The target is the Clathrin/coatomer adaptor adaptin-like N-terminal domain-containing protein from Bacteria candidate phyla.

Target sequence: MDTIKECFEMILQGRMDDSRRAARLVRKLVYCSGVKGKYEDIQNLVKDAPEVYNKISEDWRRENFVVVVSVVYFLHDREAEPDFLFPWFFQLLQHPNGVIRYATVRMLSHELGPLSVYNRIPGFKTDGLTIFKTETS

Starting nanobody, numbered sequentially along the chain: QVQLQESGGGLVQAGGSLRLSCVASGRTISTDLMVWFRQAPGKERKFVAAILGGNTFYAESVKGRFTISRDNAKNTVHLQMNSLKPEDTAVYYCHSLDLEYPEGYWGKGTQVTVSS

Computed backbone of the complex, before any changes:
């Protein structure tokens, strides 16, 4: 397995141990300069993610999928029309597992780009117009 | 204790309007992600509208008909629902999320019934 696409096929279809091994391999591929990138594969993965997520029946696989998508999320170009992602993000932000909510905040922050410059997650607070304002007033 | 209380639901004819309110106590919601969800009988809970800072977000099915707003002085979020359709019939829930600690709080819901 040497492509992100092949790893995601195992993530979606493999047994739990194989799916988690594939998820670990995605992290290695992302952090090595040798991602033999199907950059288009990552763009398509992001565009398809809400639909793919909804087709997964096992809770552990849904969670594993979201976490791994969030790991590769910074590699895609920010969507020019991201409206199709926000319903999925807001559904995920109600998830009982905090790991999923955190992963979703990362993806949301990537798509909000101009907002992440001005209103970042609290560790990157700026004087801005959106969600991550310093509570000084 | 953080508490969210929805109000403003009821029975209305198609084409009518309702204004929902969600009053928060126990925390200030001005920097929270505030979301309205709705749940029809036998269906999963679905995103309707969200407000975060100065940004608003809407499900495609409600764009142009619903408007979310926040009154920070009253610690309240509103959902103005216009041109209501029978498919808008659901229990509407208010949800508050602190993005620094993404822990969510739910209201008890308010019933909206749109008759044809």
């Amino acid at each position: 397995m040497d492509t992100i696409k092949e790893c995601f096929e195992m993530i979606l279809q493999g047994r739990m141990d194989d799916s988690r091994r594939a998820a670990r391999l995605v992290r290695k591929l992302v952090y090595c300069s040798g991602v033999k990138g199907k950059y288009e594969d990552i763009q398509n993965l992001v565009k398809d993610a809400p639909e793919v997520y909804n087709k997964i029946s096992e809770d552990w696989r849904r969670e594993n999928f979201v976490v791994v998508v969030s790991v590769v999320y910074f590699l895609h170009d920010r969507e020019a029309e991201p409206d199709f992602l926000f319903p999925w993000f807001f559904q995920l932000l109600q998830h009982p597992n905090g790991v999923i909510r955190y992963a979703t905040v990362r993806m949301l922050s990537h798509e909000l780009g101009p907002l992440s410059v001005y209103n970042r997650i609290p560790g990157f607070k700026t004087d801005g117009l959106t969600i991550f304002k310093t509570e000084t007033s | 204790q953080v508490q969210l209380q929805e109000s403003g639901g009821g029975l209305v004819q198609a084409g009518g309007s309702l204004r929902l309110s969600c009053v928060a106590s126990g925390r200030t919601i001005s920097t929270d992600l505030m979301v309205w969800f709705r749940q029809a009988p036998g269906k999963e809970r679905k995103f309707v509208a969200a407000i975060l800072g100065g940004n608003t977000f809407y499900a495609e099915s409600v764009k142009g008909r619903f408007t979310i707003s926040r009154d920070n002085a009253k610690n309240t979020v509103h959902l103005q629902m216009n041109s209501l359709k029978p498919e808008d019939t659901a229990v509407y829930y208010c949800h508050s999320l602190d993005l620094e600690y993404p822990e969510g709080y739910w209201g008890k819901g308010t019933q909206v019934t749109v008759s044809s």

Every structure and binding outcome here comes from computation, not experiment.

The first replacement is H95Q in the binder's CDR3, where His95 only grazes target Leu93 and Gln94. Its predicted effect is to strengthen binding greatly. Gln95 hydrogen-bonds to the backbone of target Leu93, probably because its flexible amide reaches a partner that the ring misses in this pose. This variant becomes the parent sequence.

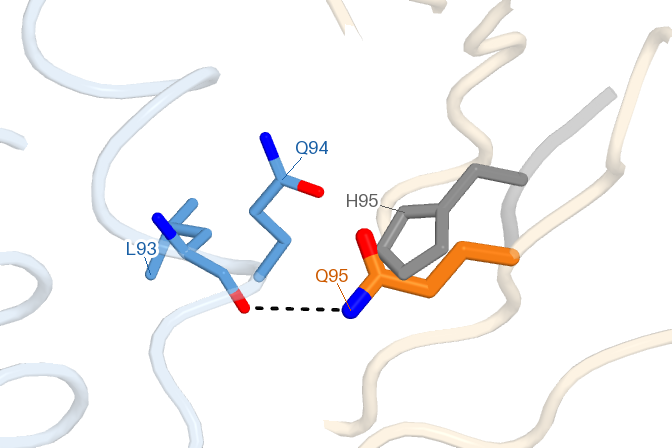
H95Q beside target Leu93 and Gln94, with the old side chain gray, the new one orange and target residues blue. Only one of the repeated predictions is pictured each time, with dashes for its possible hydrogen bonds; the description keeps to bonds found in a majority of the models.

L52P replaces a CDR2 leucine that lightly touches target Leu112 and Leu115. The variant is modelled as a badly compromised binder. Pro52 skims target Phe90 and Leu112, and the shifted pose loses backbone hydrogen bonds from binder Arg45 to target Gln94 and from binder Pro102 to target Arg101. Those distant losses may outweigh anything proline offers locally.

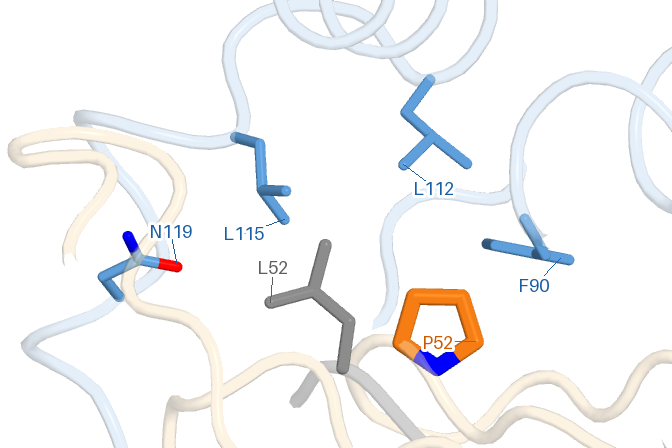
L52P with target Phe90, Leu112 and Leu115.

N55K changes a CDR2 asparagine that brushes target Tyr118. The model says it weakens the interface. Lys55 finds no steady partner, and although binder Leu52 and Leu99 gain packing, hydrogen bonds from binder Arg45, Gln95 and Pro102 disappear. An unpaired charge seems poor compensation.

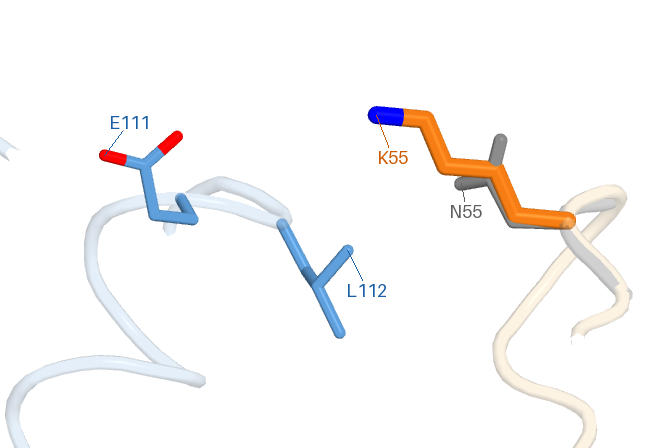
N55K near target Glu111 and Leu112.

In CDR3, E103F replaces a glutamate at the edge of target Arg101. Adding it should make binding weaker. Phe103 makes equally slight contact, so the cost may be lost attraction to the arginine's positive charge.

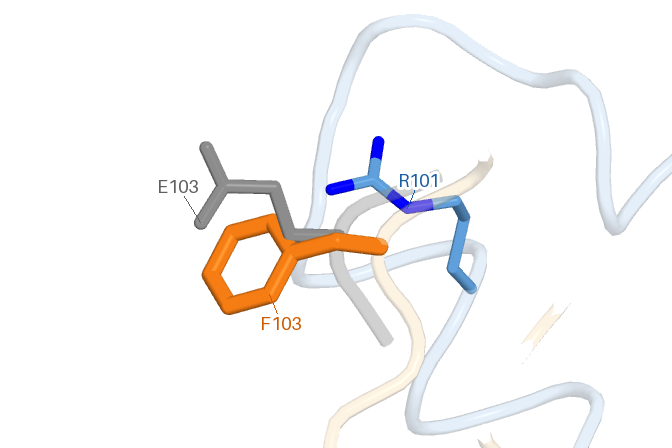
E103F beside target Arg101.

The next variant combines T28S, F57H, Q95H and E103Q. In the parent sequence, Thr28 has no steady contact, Phe57 rests against target Phe86 and Phe90, Gln95 bonds to target Leu93, and Glu103 grazes target Arg101. Predicted binding comes out far weaker than for the parent sequence. No reliable pose emerges. A more polar ring against the target's phenylalanines could contribute, but the replacements cannot be separated.

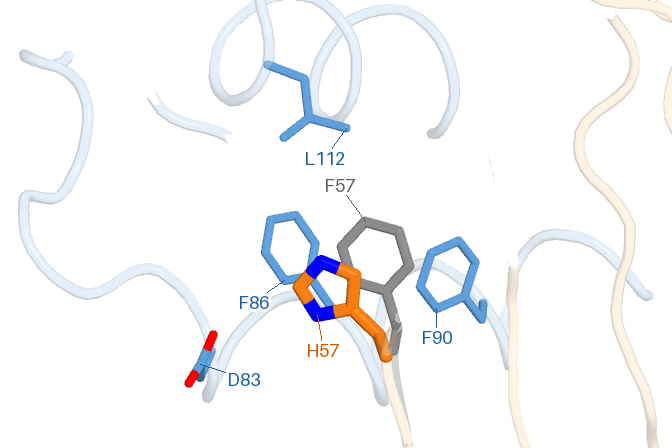
F57H with target Asp83, Phe86, Phe90 and Leu112.

N55Y puts an aromatic ring where binder Asn55 brushes target Tyr118. Computed binding is far worse than that of the parent sequence. The binder cannot be placed with confidence, so no contacts are available to explain the drop.

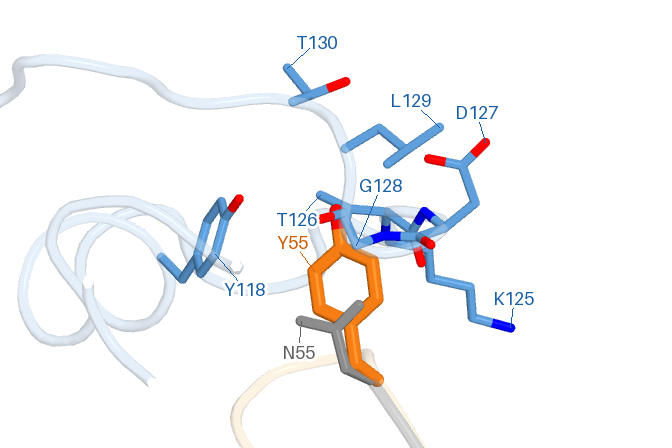
N55Y near target Tyr118 and Lys125 through Thr130.

L52P and F57Y together alter the CDR2 residues that skim target Leu112 and Leu115 and lie against target Phe86 and Phe90, respectively. Their predicted effect is to weaken binding sharply. Pro52 packs against target Leu112 and Tyr57 keeps the aromatic contacts, but binder Arg45 and Pro102 lose the same hydrogen bonds as with L52P alone. That resemblance suggests proline is the liability in this background.

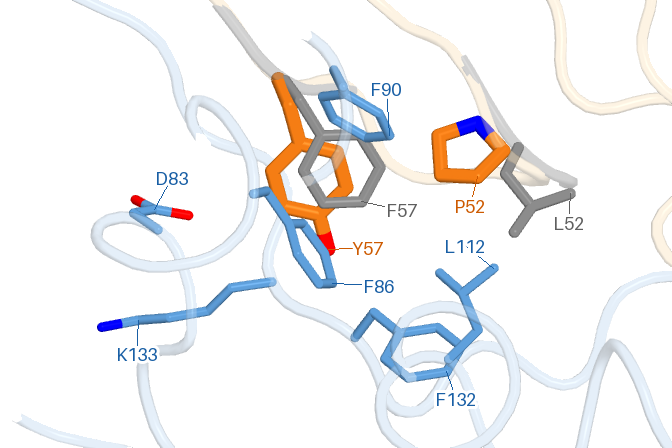
F57Y and L52P with target Asp83, Phe86, Phe90 and Leu112.

Another variant combines L52P, N55K, Q95H and E100K. Binder Leu52, Asn55 and Glu100 make only glancing contacts, Glu100 with target Tyr102, while binder Gln95 bonds to target Leu93. The variant is modelled as an improved binder and becomes the parent sequence. In a shifted pose, binder Lys55 forms a salt bridge with target Asp83, binder Pro52 and Leu99 pack against target Leu112, and binder Lys100 lies on target Pro114. Hydrogen bonds to target Leu93, Gln94 and Arg101 are given up. Since L52P and N55K each hurt alone, the gain probably depends on the combination.

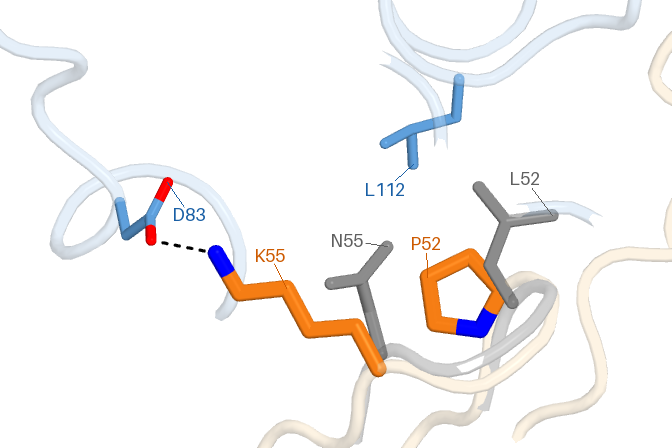
N55K and L52P with target Asp83 and Leu112.

G54R, F57A, L99P and K100V come next. Binder Gly54 has no steady contact, while binder Phe57 covers target Asp83, Phe86 and Phe90. In CDR3, Leu99 meets target Leu112 and Gly113 and makes a backbone hydrogen bond to target Ser109, and Lys100 meets target Pro114. The model says this set greatly weakens the interface, leaving no dependable pose. Removing the ring and constraining the CDR3 backbone are both plausible causes.

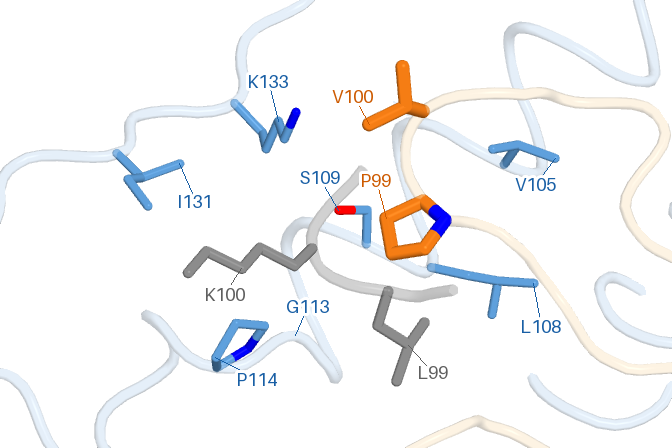
L99P and K100V near target Ser109, Gly113 and Pro114.

V35T and L97N add polarity where binder Val35 grazes target Leu93 and binder Leu97 packs against target Val105 and Leu108. Adding them should make binding weaker. Both new residues make only faint contacts, and binder Leu99 leaves target Leu112, although binder Pro52 gains target Phe90. Polar groups probably suit this hydrophobic helical surface poorly.

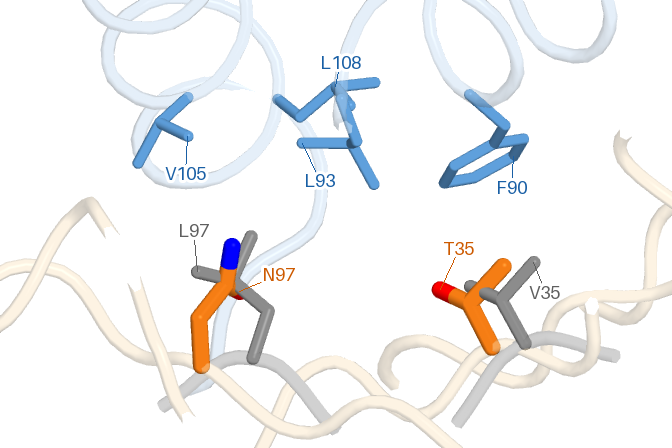
L97N and V35T with target Phe90, Leu93, Val105 and Leu108.

Of the binder residues changed by T28S, T31N, K55N and Y101N, only Lys55 has a steady partner, target Asp83. Predicted binding comes out far weaker than for the parent sequence, with no trustworthy pose. Losing the salt bridge is the likeliest cause, though this variant does not isolate it.

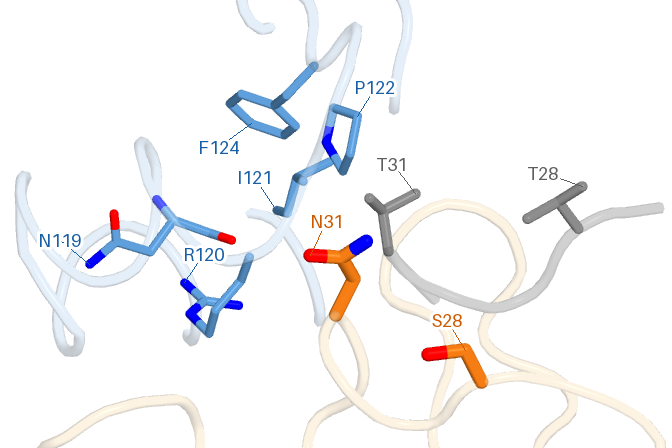
T31N and T28S with target Asn119 through Pro122 and Phe124.

L99N replaces the CDR3 leucine that engages target Ser109, Leu112 and Gly113. Computed binding is worse than that of the parent sequence. Asn99 merely brushes target Ser109 and Val117, without the earlier packing or backbone hydrogen bond. The two side chains are similar in size, so leucine's nonpolar character appears to matter.

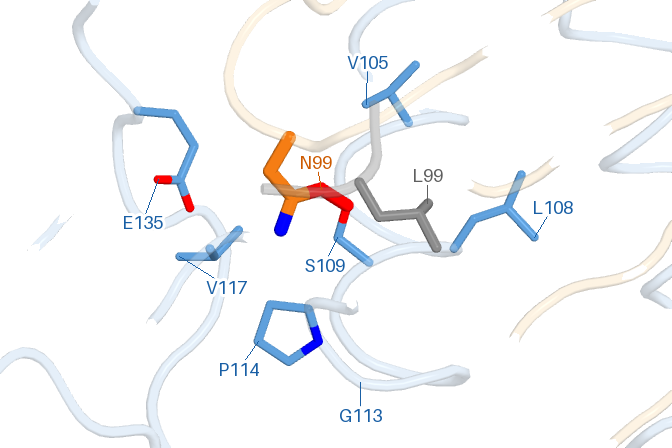
L99N near target Ser109, Gly113 and Val117.

K55M and L99V change the binder's partners for target Asp83 and for target Ser109, Leu112 and Gly113. Their predicted effect is to weaken binding severely, and the pose is unresolved. Methionine cannot form a salt bridge and valine has less reach than leucine, so either could be responsible.

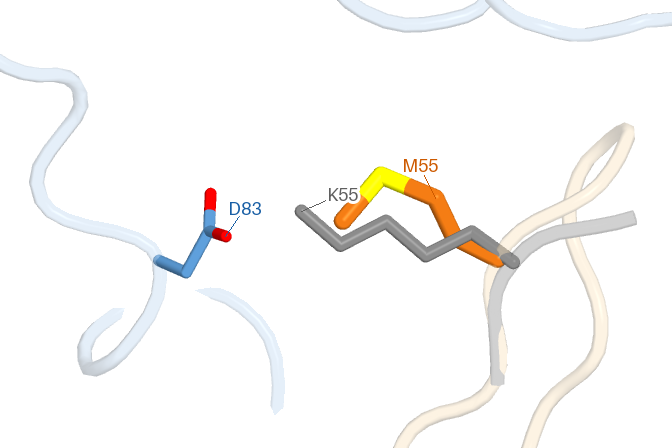
K55M beside target Asp83.

Y101H alters a CDR3 tyrosine with no lasting target contact. The variant is modelled as a compromised binder. His101 also lacks a partner, but the pose moves and binder Leu99 loses its packing against target Leu112. The tyrosine may help indirectly by shaping the loop.

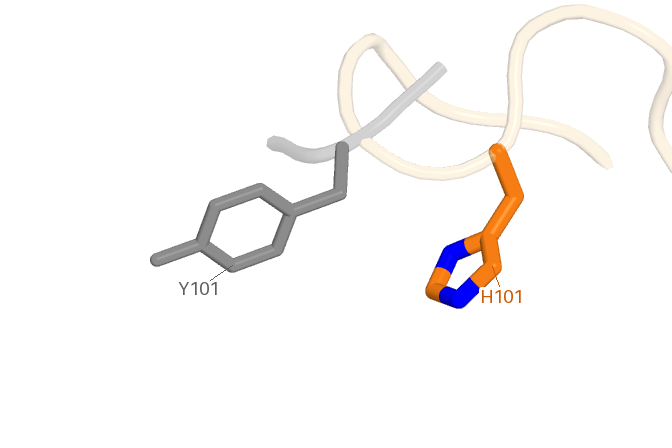
Y101H, with no target residue close enough to draw.

A50N and L97R replace the binder alanine against target Phe90 and the leucine against target Val105 and Leu108. The model says they weaken the interface drastically. No convincing pose is found, perhaps because larger, polar or charged side chains crowd these nonpolar sites and are costly to bury.

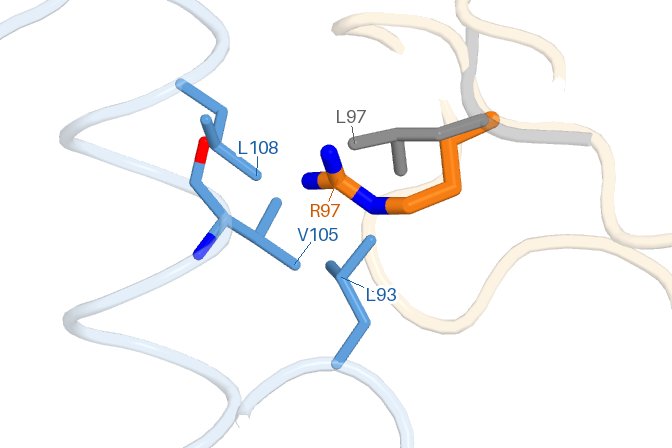
L97R with target Leu93, Val105 and Leu108.

T28S and F57Y pair a CDR1 position lacking steady contact with the CDR2 ring that covers target Asp83, Phe86 and Phe90. Adding them is expected to make binding tighter. Tyr57 preserves the packing and adds a hydrogen bond to target Asp83, while binder Ser28 stays unengaged. The tyrosine hydroxyl is therefore the likelier contributor, apparently helped by a pose that already holds the ring against the aspartate, unlike in the earlier F57Y variant. Both replacements enter the parent sequence.

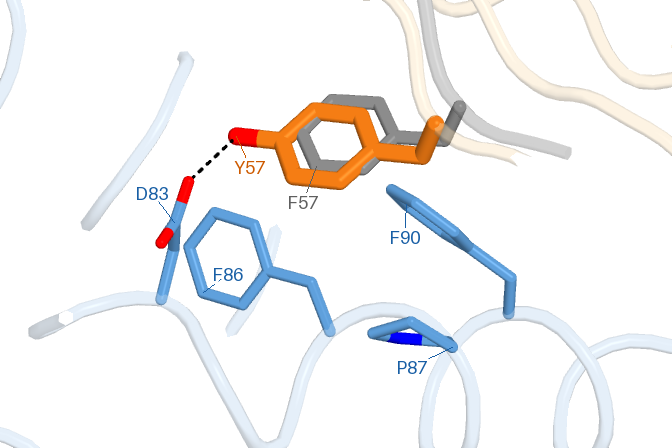
F57Y with target Asp83, Phe86, Pro87 and Phe90.

K55N and K100R replace the binder lysines that pair with target Asp83 and rest on target Pro114. Predicted binding comes out far weaker than for the parent sequence. Neither new residue holds a contact, and binder Arg45 and Phe47 lose their backbone hydrogen bonds to target Gln91, despite extra packing by binder Leu33, Val35 and Leu97. One or both lysines probably help set the whole pose.

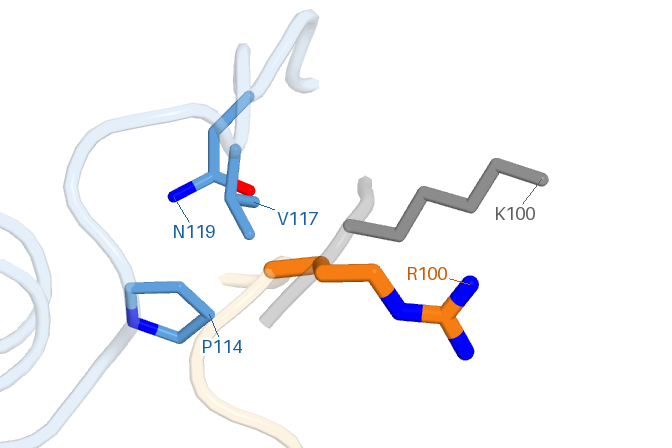
K100R near target Pro114, Val117 and Asn119.

The best design carries T28S, L52P, N55K, F57Y and E100K, with His95 restored. Its interface is confidently modelled, and it is predicted to bind far better than the starting nanobody.

Final sequence: QVQLQESGGGLVQAGGSLRLSCVASGRSISTDLMVWFRQAPGKERKFVAAIPGGKTYYAESVKGRFTISRDNAKNTVHLQMNSLKPEDTAVYYCHSLDLKYPEGYWGKGTQVTVSS

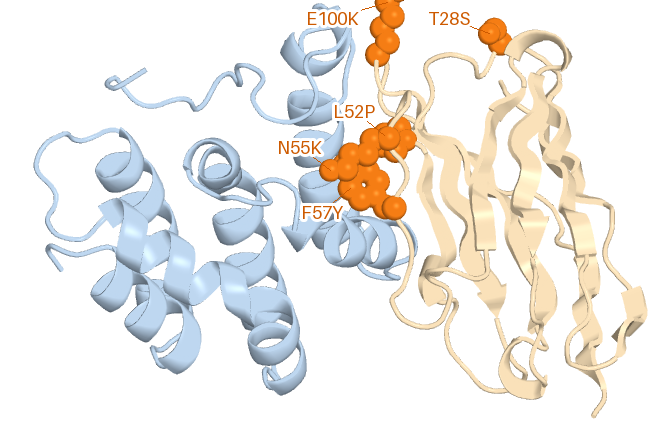
The final complex, with the target pale blue, the binder pale orange and side chains that differ from the start as orange spheres.

The predictions favor a binder that covers the target's helical face around Phe90 with nonpolar side chains, here binder Leu33, Phe37, Phe47, Ala50 and the ring of Tyr57. In the framework, Arg45 and Phe47 add backbone hydrogen bonds to target Gln91, and Trp106 packs against target Gln94. At one edge, target Asp83 is best met by a positive charge at binder position 55 and an aromatic hydrogen-bond donor at 57. Target Val105 and Leu112 through Pro114 favor aliphatic packing, supplied by binder Pro52, Leu97, Leu99, Lys100 and Pro102.

The predictions disfavor variants that put polar residues at binder positions 97 or 99, remove the paired charge at 55, shrink the side chain at 57 or replace Tyr101, though much of that evidence comes from combined replacements. They favor keeping binder Pro52, Lys55, His95 and Lys100 together, since the first two are each harmful when introduced alone.